Biochemist: A tryptophan sits among the strand residues at this site on the target, a lipocalin-like domain-containing protein from Bacteroidota.

The target sequence is: MNRFYTLIILFFAGLSFTANAQTDVTLQNCTKYLEPGFISDGQQYKALLSGGEVAEFHTTFYANNYYRIVGATGKMEKNVIFSIYDEENHLLFSNKDHQNSPYWDFQFTNSINCTIEAKLNQKEVTSGFVLLLIGFKQ

The starting minibinder, 66 residues long, is: MTLTITVTYIDSDGDSRTRIVDVELPDDATDINVIIAPNPDLGPVLVIVYYDDDDGESEVKTVNLN

How do they meet?

Structural biologist: Every structure and outcome here is a computed prediction, untested by experiment. The binder's third strand pairs, backbone to backbone, with target Asp105, Gln107 and Thr109. The following loop lies against that tryptophan, Trp104, while the fourth and fifth strands reach target Leu92 and His90.

Biochemist: With that design as the parent, is P38W a gain-of-affinity mutation?

Structural biologist: No, predicted affinity is about the same, so the parent stays. Tryptophan keeps this third-strand proline's contacts with target Tyr66 and Asp105 and adds Phe106. Nearby hydrogen bonds to target Tyr103 and Trp104 disappear, perhaps offsetting the extra packing.

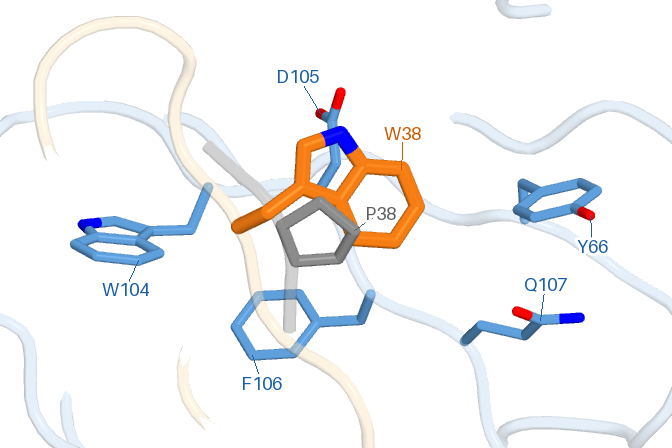
P38W, with the old side chain gray, the new one orange, and target residues including Tyr66, Asp105 and Phe106 blue. These views use one predicted model apiece and draw its polar contacts as dashes; only those that persist from model to model count as bonds in the text.

Biochemist: Does V34S reduce the binder's affinity?

Structural biologist: Yes, predicted affinity falls sharply. Binder Val34 hydrogen-bonds to target Thr109 through its backbone. Serine could do the same, yet this candidate has no reliable placement. Valine's branched side chain favors strands, so losing it may undermine the pairing.

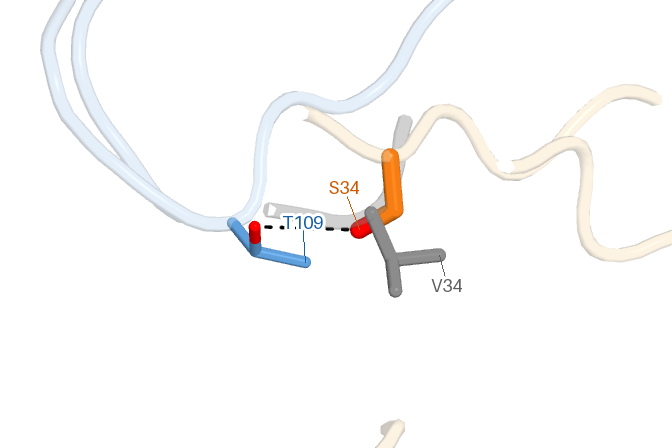
V34S beside target Thr109.

Biochemist: Is A37I+V49A going to bind worse?

Structural biologist: Yes, far worse in the prediction. Binder Ala37 rests on target Phe106, while fourth-strand Val49 only grazes target Asp86 and Leu92. No dependable complex emerges. Isoleucine might crowd the interface, or alanine might weaken the binder's sheet, but the effects cannot be separated.

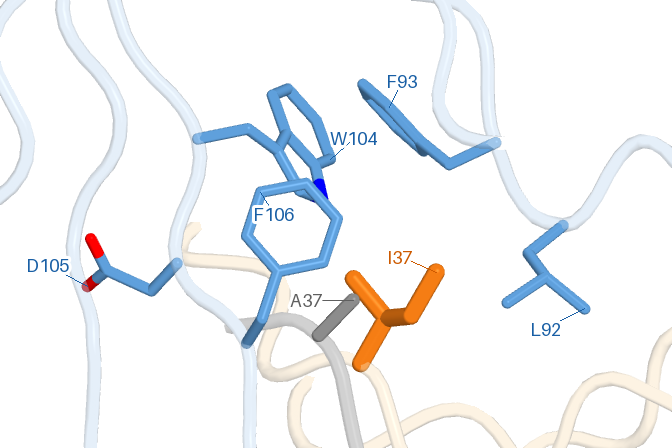
A37I among target Leu92, Phe93, Trp104 and Phe106.

Biochemist: In which direction does A37M+P38R push binding?

Structural biologist: Steeply downward, as modelled. Methionine extends alanine's contact with target Phe106 to Phe93 and Trp104. Arginine keeps the backbone bond to target Asp105 but loses proline's packing against Tyr66, and hydrogen bonds to target Tyr103 and His90 go too. Either mutation could be responsible.

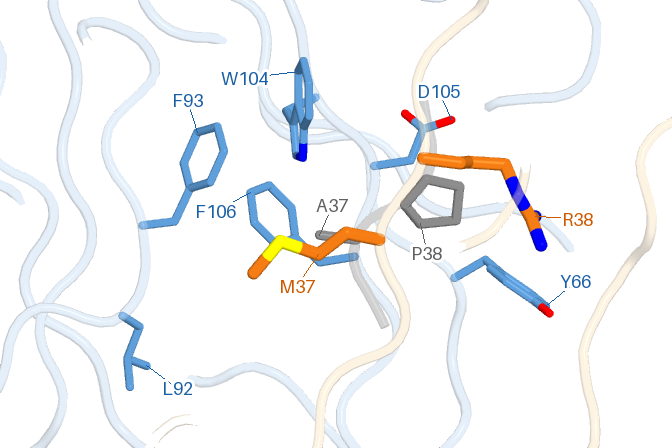
A37M+P38R with target Tyr66, Phe93, Trp104, Asp105 and Phe106.

Biochemist: In the model, does A37S+V47A tighten or loosen the complex?

Structural biologist: It greatly loosens the modelled complex, leaving the binder's position uncertain. Serine puts a hydroxyl where alanine meets target Phe106, and trimming fourth-strand Val47 removes carbons that touch target Leu92. Both could plausibly erode hydrophobic packing.

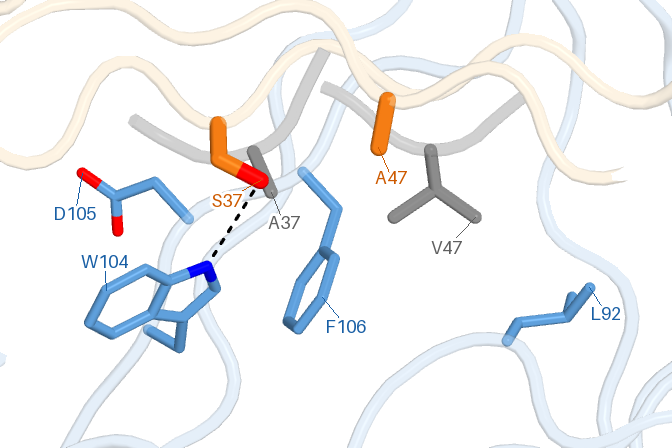
A37S+V47A near target Leu92, Trp104 and Phe106.

Biochemist: Does I35L bring a gain in affinity?

Structural biologist: No, it brings a large predicted loss. In the third strand, Ile35 touches both Leu92 and Phe108 of the target. Leucine keeps only Phe108, and binder Asn33 and Val34 lose hydrogen bonds to target Thr109. The side chains are equal in size, so the position of the branch probably matters.

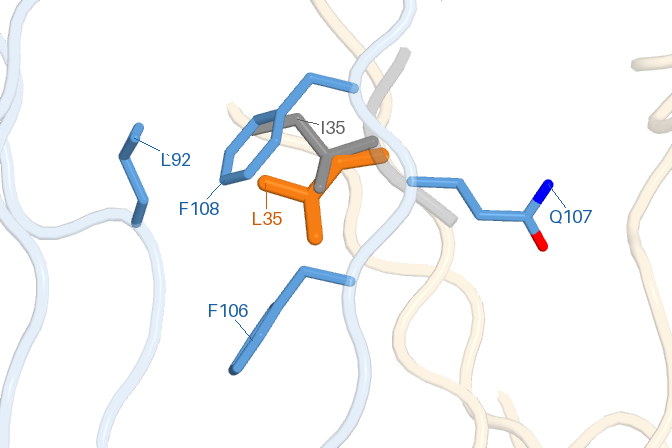
I35L with target Leu92 and Phe108.

Biochemist: Does V60I lower affinity?

Structural biologist: Yes, computed affinity drops a long way. This fifth-strand side chain shifts from target His90 to Leu91, and binder Ser58 loses its hydrogen bond to His90. The added carbon may displace the strand, though these modest changes hardly explain so large a drop.

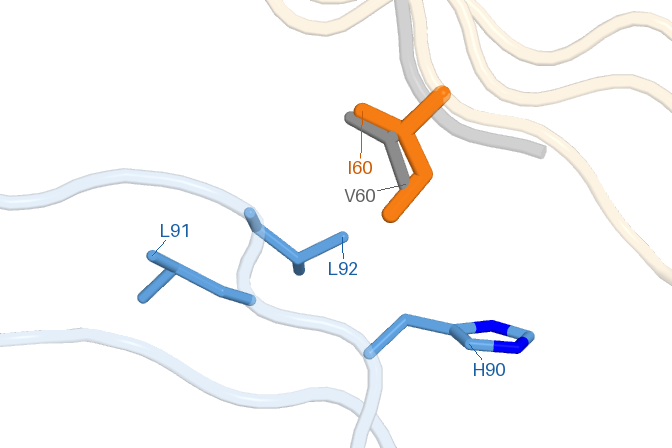
V60I beside target His90, Leu91 and Leu92.

Biochemist: Will the G43Q candidate bind less well?

Structural biologist: Yes, it is predicted to bind worse. The loop glycine only brushes target Trp104, and glutamine finds no lasting partner. Binder Asn39 gains hydrogen bonds, but binder Ile35 and Leu42 come away from target Leu92 and His98, respectively. Glycine may allow a loop shape that glutamine disfavors.

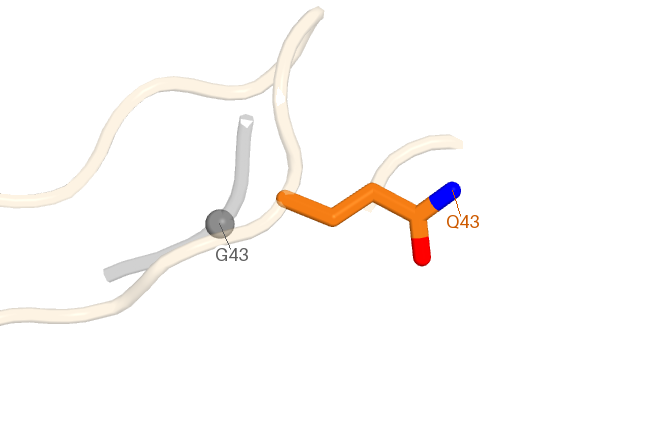
G43Q, with no target residue near enough to be drawn.

Biochemist: Which way does I35T+I36G move binding?

Structural biologist: Far downward in the prediction, with no trustworthy docking. Threonine is smaller and more polar than the isoleucine touching target Leu92 and Phe108. Glycine adds flexibility where binder Ile36 pairs with target Gln107. Either could unsettle the third strand.

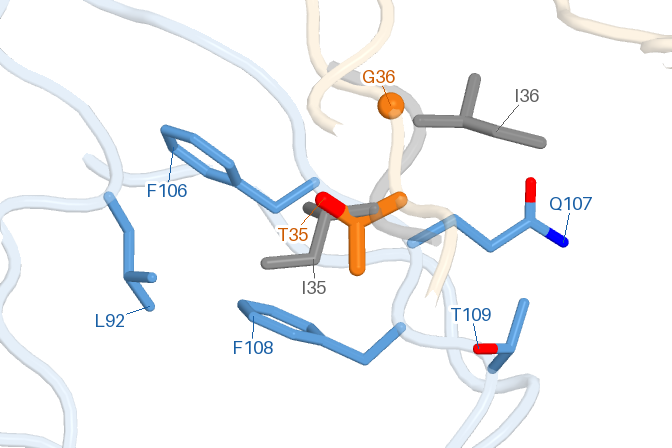
I35T+I36G laid onto the parent's pose, with target Leu92, Gln107 and Phe108.

Biochemist: Does V45H make the modelled complex tighter or looser?

Structural biologist: Much looser, by prediction. Fourth-strand Val45 lightly touches target His98 and Trp104, and the histidine candidate cannot be placed with confidence. A larger, polar ring may fit poorly here or disturb the binder's fold, but the contacts do not say.

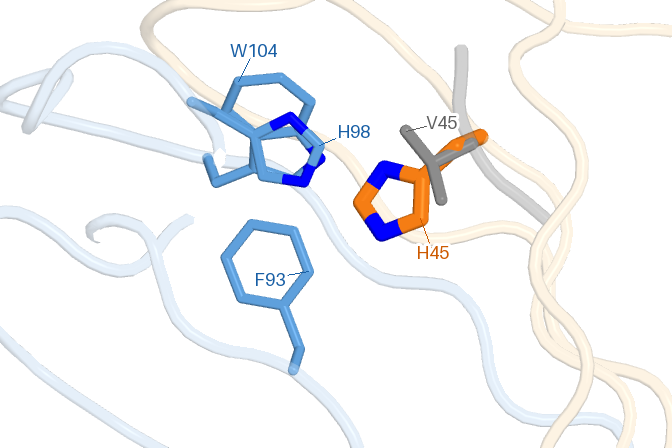
V45H superimposed on the parent's pose, near target Phe93, His98 and Trp104.

Biochemist: Is L42Y+S58V a gain-of-affinity pair?

Structural biologist: Yes, predicted affinity improves, and this candidate becomes the parent. In the binder's loop, leucine lies against target His98 and Trp104, whereas tyrosine meets Gln99, Ser101 and Trp104 and hydrogen-bonds to Lys78. In the fifth strand, valine trades serine's hydrogen bonds to target Glu88 and His90 for packing against His90, from which binder Val60 eases away. Tyrosine's reach and valine's nonpolar surface may both help, but neither is isolated here.

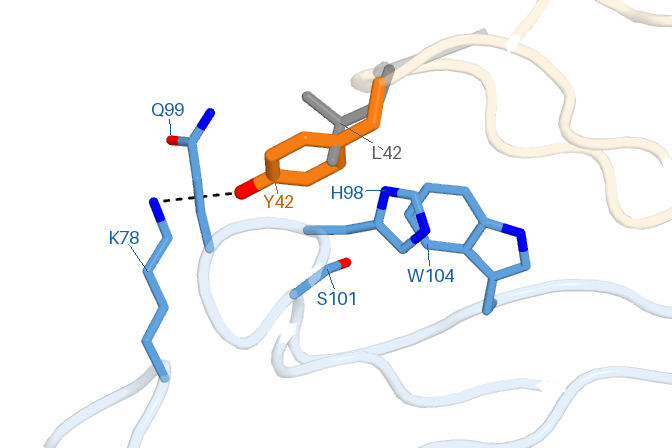
L42Y among target Lys78, His98, Gln99, Ser101 and Trp104.

Biochemist: Does N33L+A37M reduce affinity relative to this new parent?

Structural biologist: Yes, predicted affinity decreases greatly, and no clear arrangement emerges. Leucine lacks the amide of binder Asn33, which hydrogen-bonds to target Thr109 and Asn110, while methionine again adds bulk beside target Phe106. Both candidates carrying A37M fare badly, but each has another mutation.

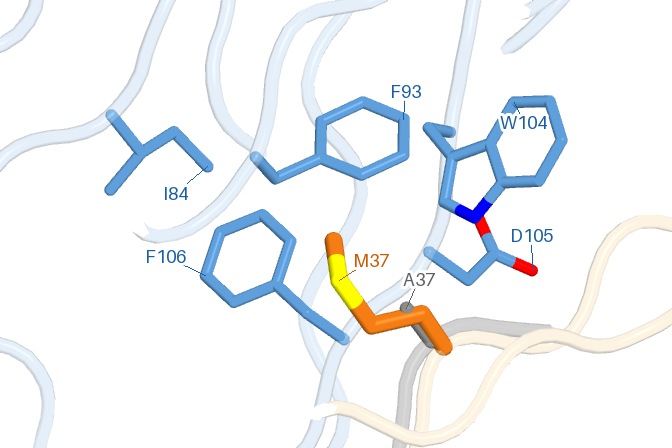
A37M with target Ile84, Phe93, Trp104 and Phe106.

Biochemist: Is V60Y going to bind the target worse?

Structural biologist: Yes, worse as computed. The parent's Val60 only skims target His90 and Leu91. Tyrosine hydrogen-bonds to target Asp86 and lies against His90 and Leu92, but binder Val58 loses target His90, and binder Tyr42 swaps its bond to target Lys78 for one to Gln99. The new contacts seem to cost more useful ones.

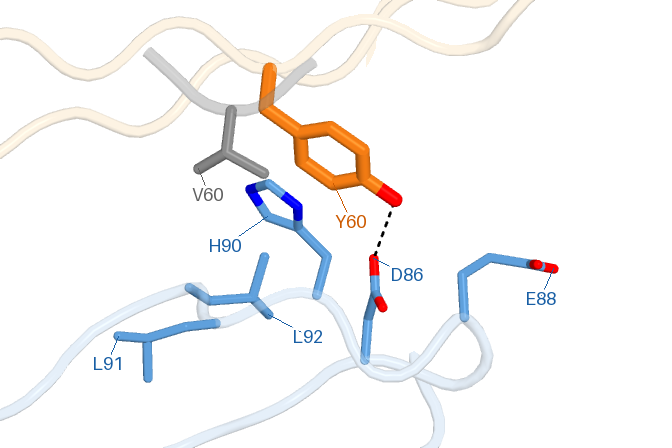
V60Y near target Asp86, His90 and Leu92.

Biochemist: Where does V58Q push binding?

Structural biologist: Downward, in the prediction. Glutamine touches target His90 just as valine does, so the contacts leave this unexplained. A compact, branched residue may support the fifth strand better than a flexible, polar one.

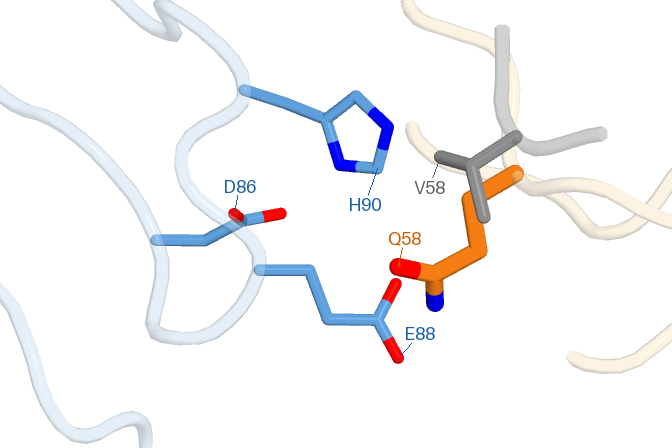
V58Q beside target Asp86, Glu88 and His90.

Biochemist: Does A37G tighten or loosen the computed complex?

Structural biologist: It loosens the computed complex severely, leaving no convincing fit. Glycine removes the methyl group resting on target Phe106 and makes the pairing strand more flexible. Since this mutation comes alone, it suggests that alanine contributes more than being small.

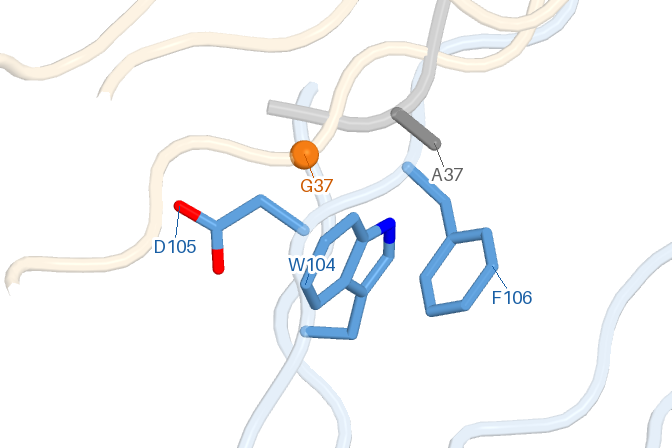
A37G with target Trp104, Asp105 and Phe106.

Biochemist: Does Y42G+V45F gain any affinity?

Structural biologist: No, expected affinity is much lower, and the binder's placement is unresolved. In the parent, both Tyr42 and Val45 lean on target Trp104. Glycine removes the ring and its hydroxyl, which bonds to target Lys78. Phenylalanine supplies a ring elsewhere, but may add crowding of its own.

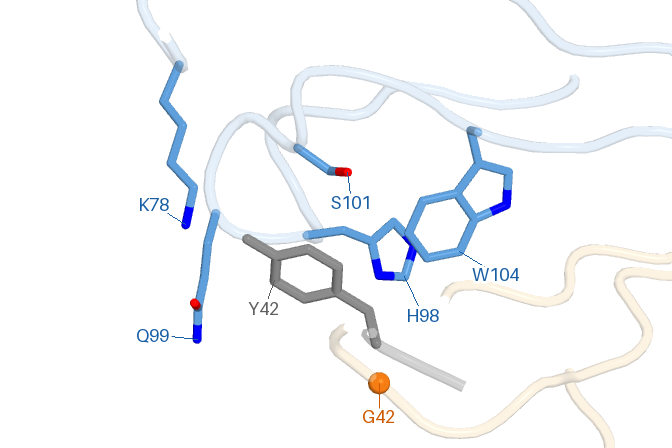
Y42G near target Lys78, Gln99 and Trp104.

Biochemist: Does P38S reduce the binder's affinity?

Structural biologist: No, predicted affinity increases, and this candidate becomes the parent. Serine gives up proline's packing against target Tyr66 and Asp105 but keeps the backbone bond to Asp105. Binder Ala37 loses a hydrogen bond to target Trp104 and now nestles against that ring and Phe93. Proline's constrained backbone suits strands poorly, so serine may let this one settle. Removing proline is evidently not enough, since tryptophan brings no predicted gain in the starting design.

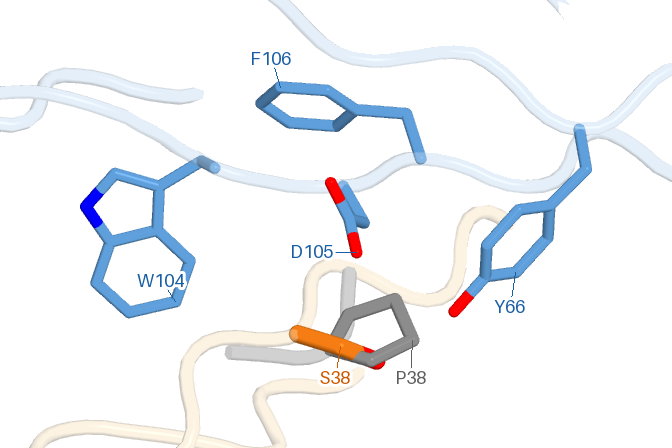
P38S with target Tyr66, Trp104, Asp105 and Phe106.

Biochemist: Which design is best overall?

Structural biologist: The one carrying P38S+L42Y+S58V, which is predicted to bind better than the start and has a confidently modelled interface.

Its sequence is: MTLTITVTYIDSDGDSRTRIVDVELPDDATDINVIIASNPDYGPVLVIVYYDDDDGEVEVKTVNLN

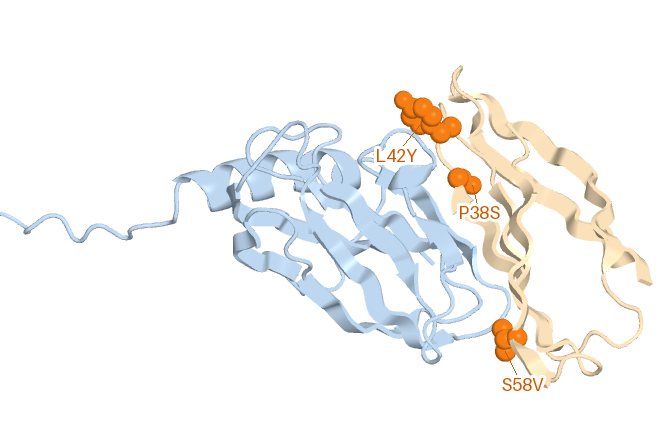
The whole final complex, with the target pale blue, the binder pale orange and the P38S+L42Y+S58V side chains as orange spheres.

Biochemist: What does this target want from a binder?

Structural biologist: The predictions favor a strand whose positions 34, 36 and 38 pair with target Thr109, Gln107 and Asp105. Along it, they favor valine at 34, isoleucine at 35 against target Leu92 and Phe108, alanine at 37 against target Phe93, Trp104 and Phe106, and serine over proline at 38. Binder Asn33 adds hydrogen bonds at one end.

Around that strand, the favored design has tyrosine at 42, covering target Trp104 and reaching Lys78, and glycine at 43. Compact valines at 45, 47 and 58 meet target Trp104, Leu92 and His90, respectively. The evidence for binder positions 33, 36, 42 and 47 comes only from paired mutations.

The predictions argue against glycine in the pairing strand, serine at 34, leucine at 35, glutamine at 43 or 58, and the larger side chains tried at 45, 60 and, less certainly, 37. They favor keeping the strand pairing and its close hydrophobic fit over simply adding contacts.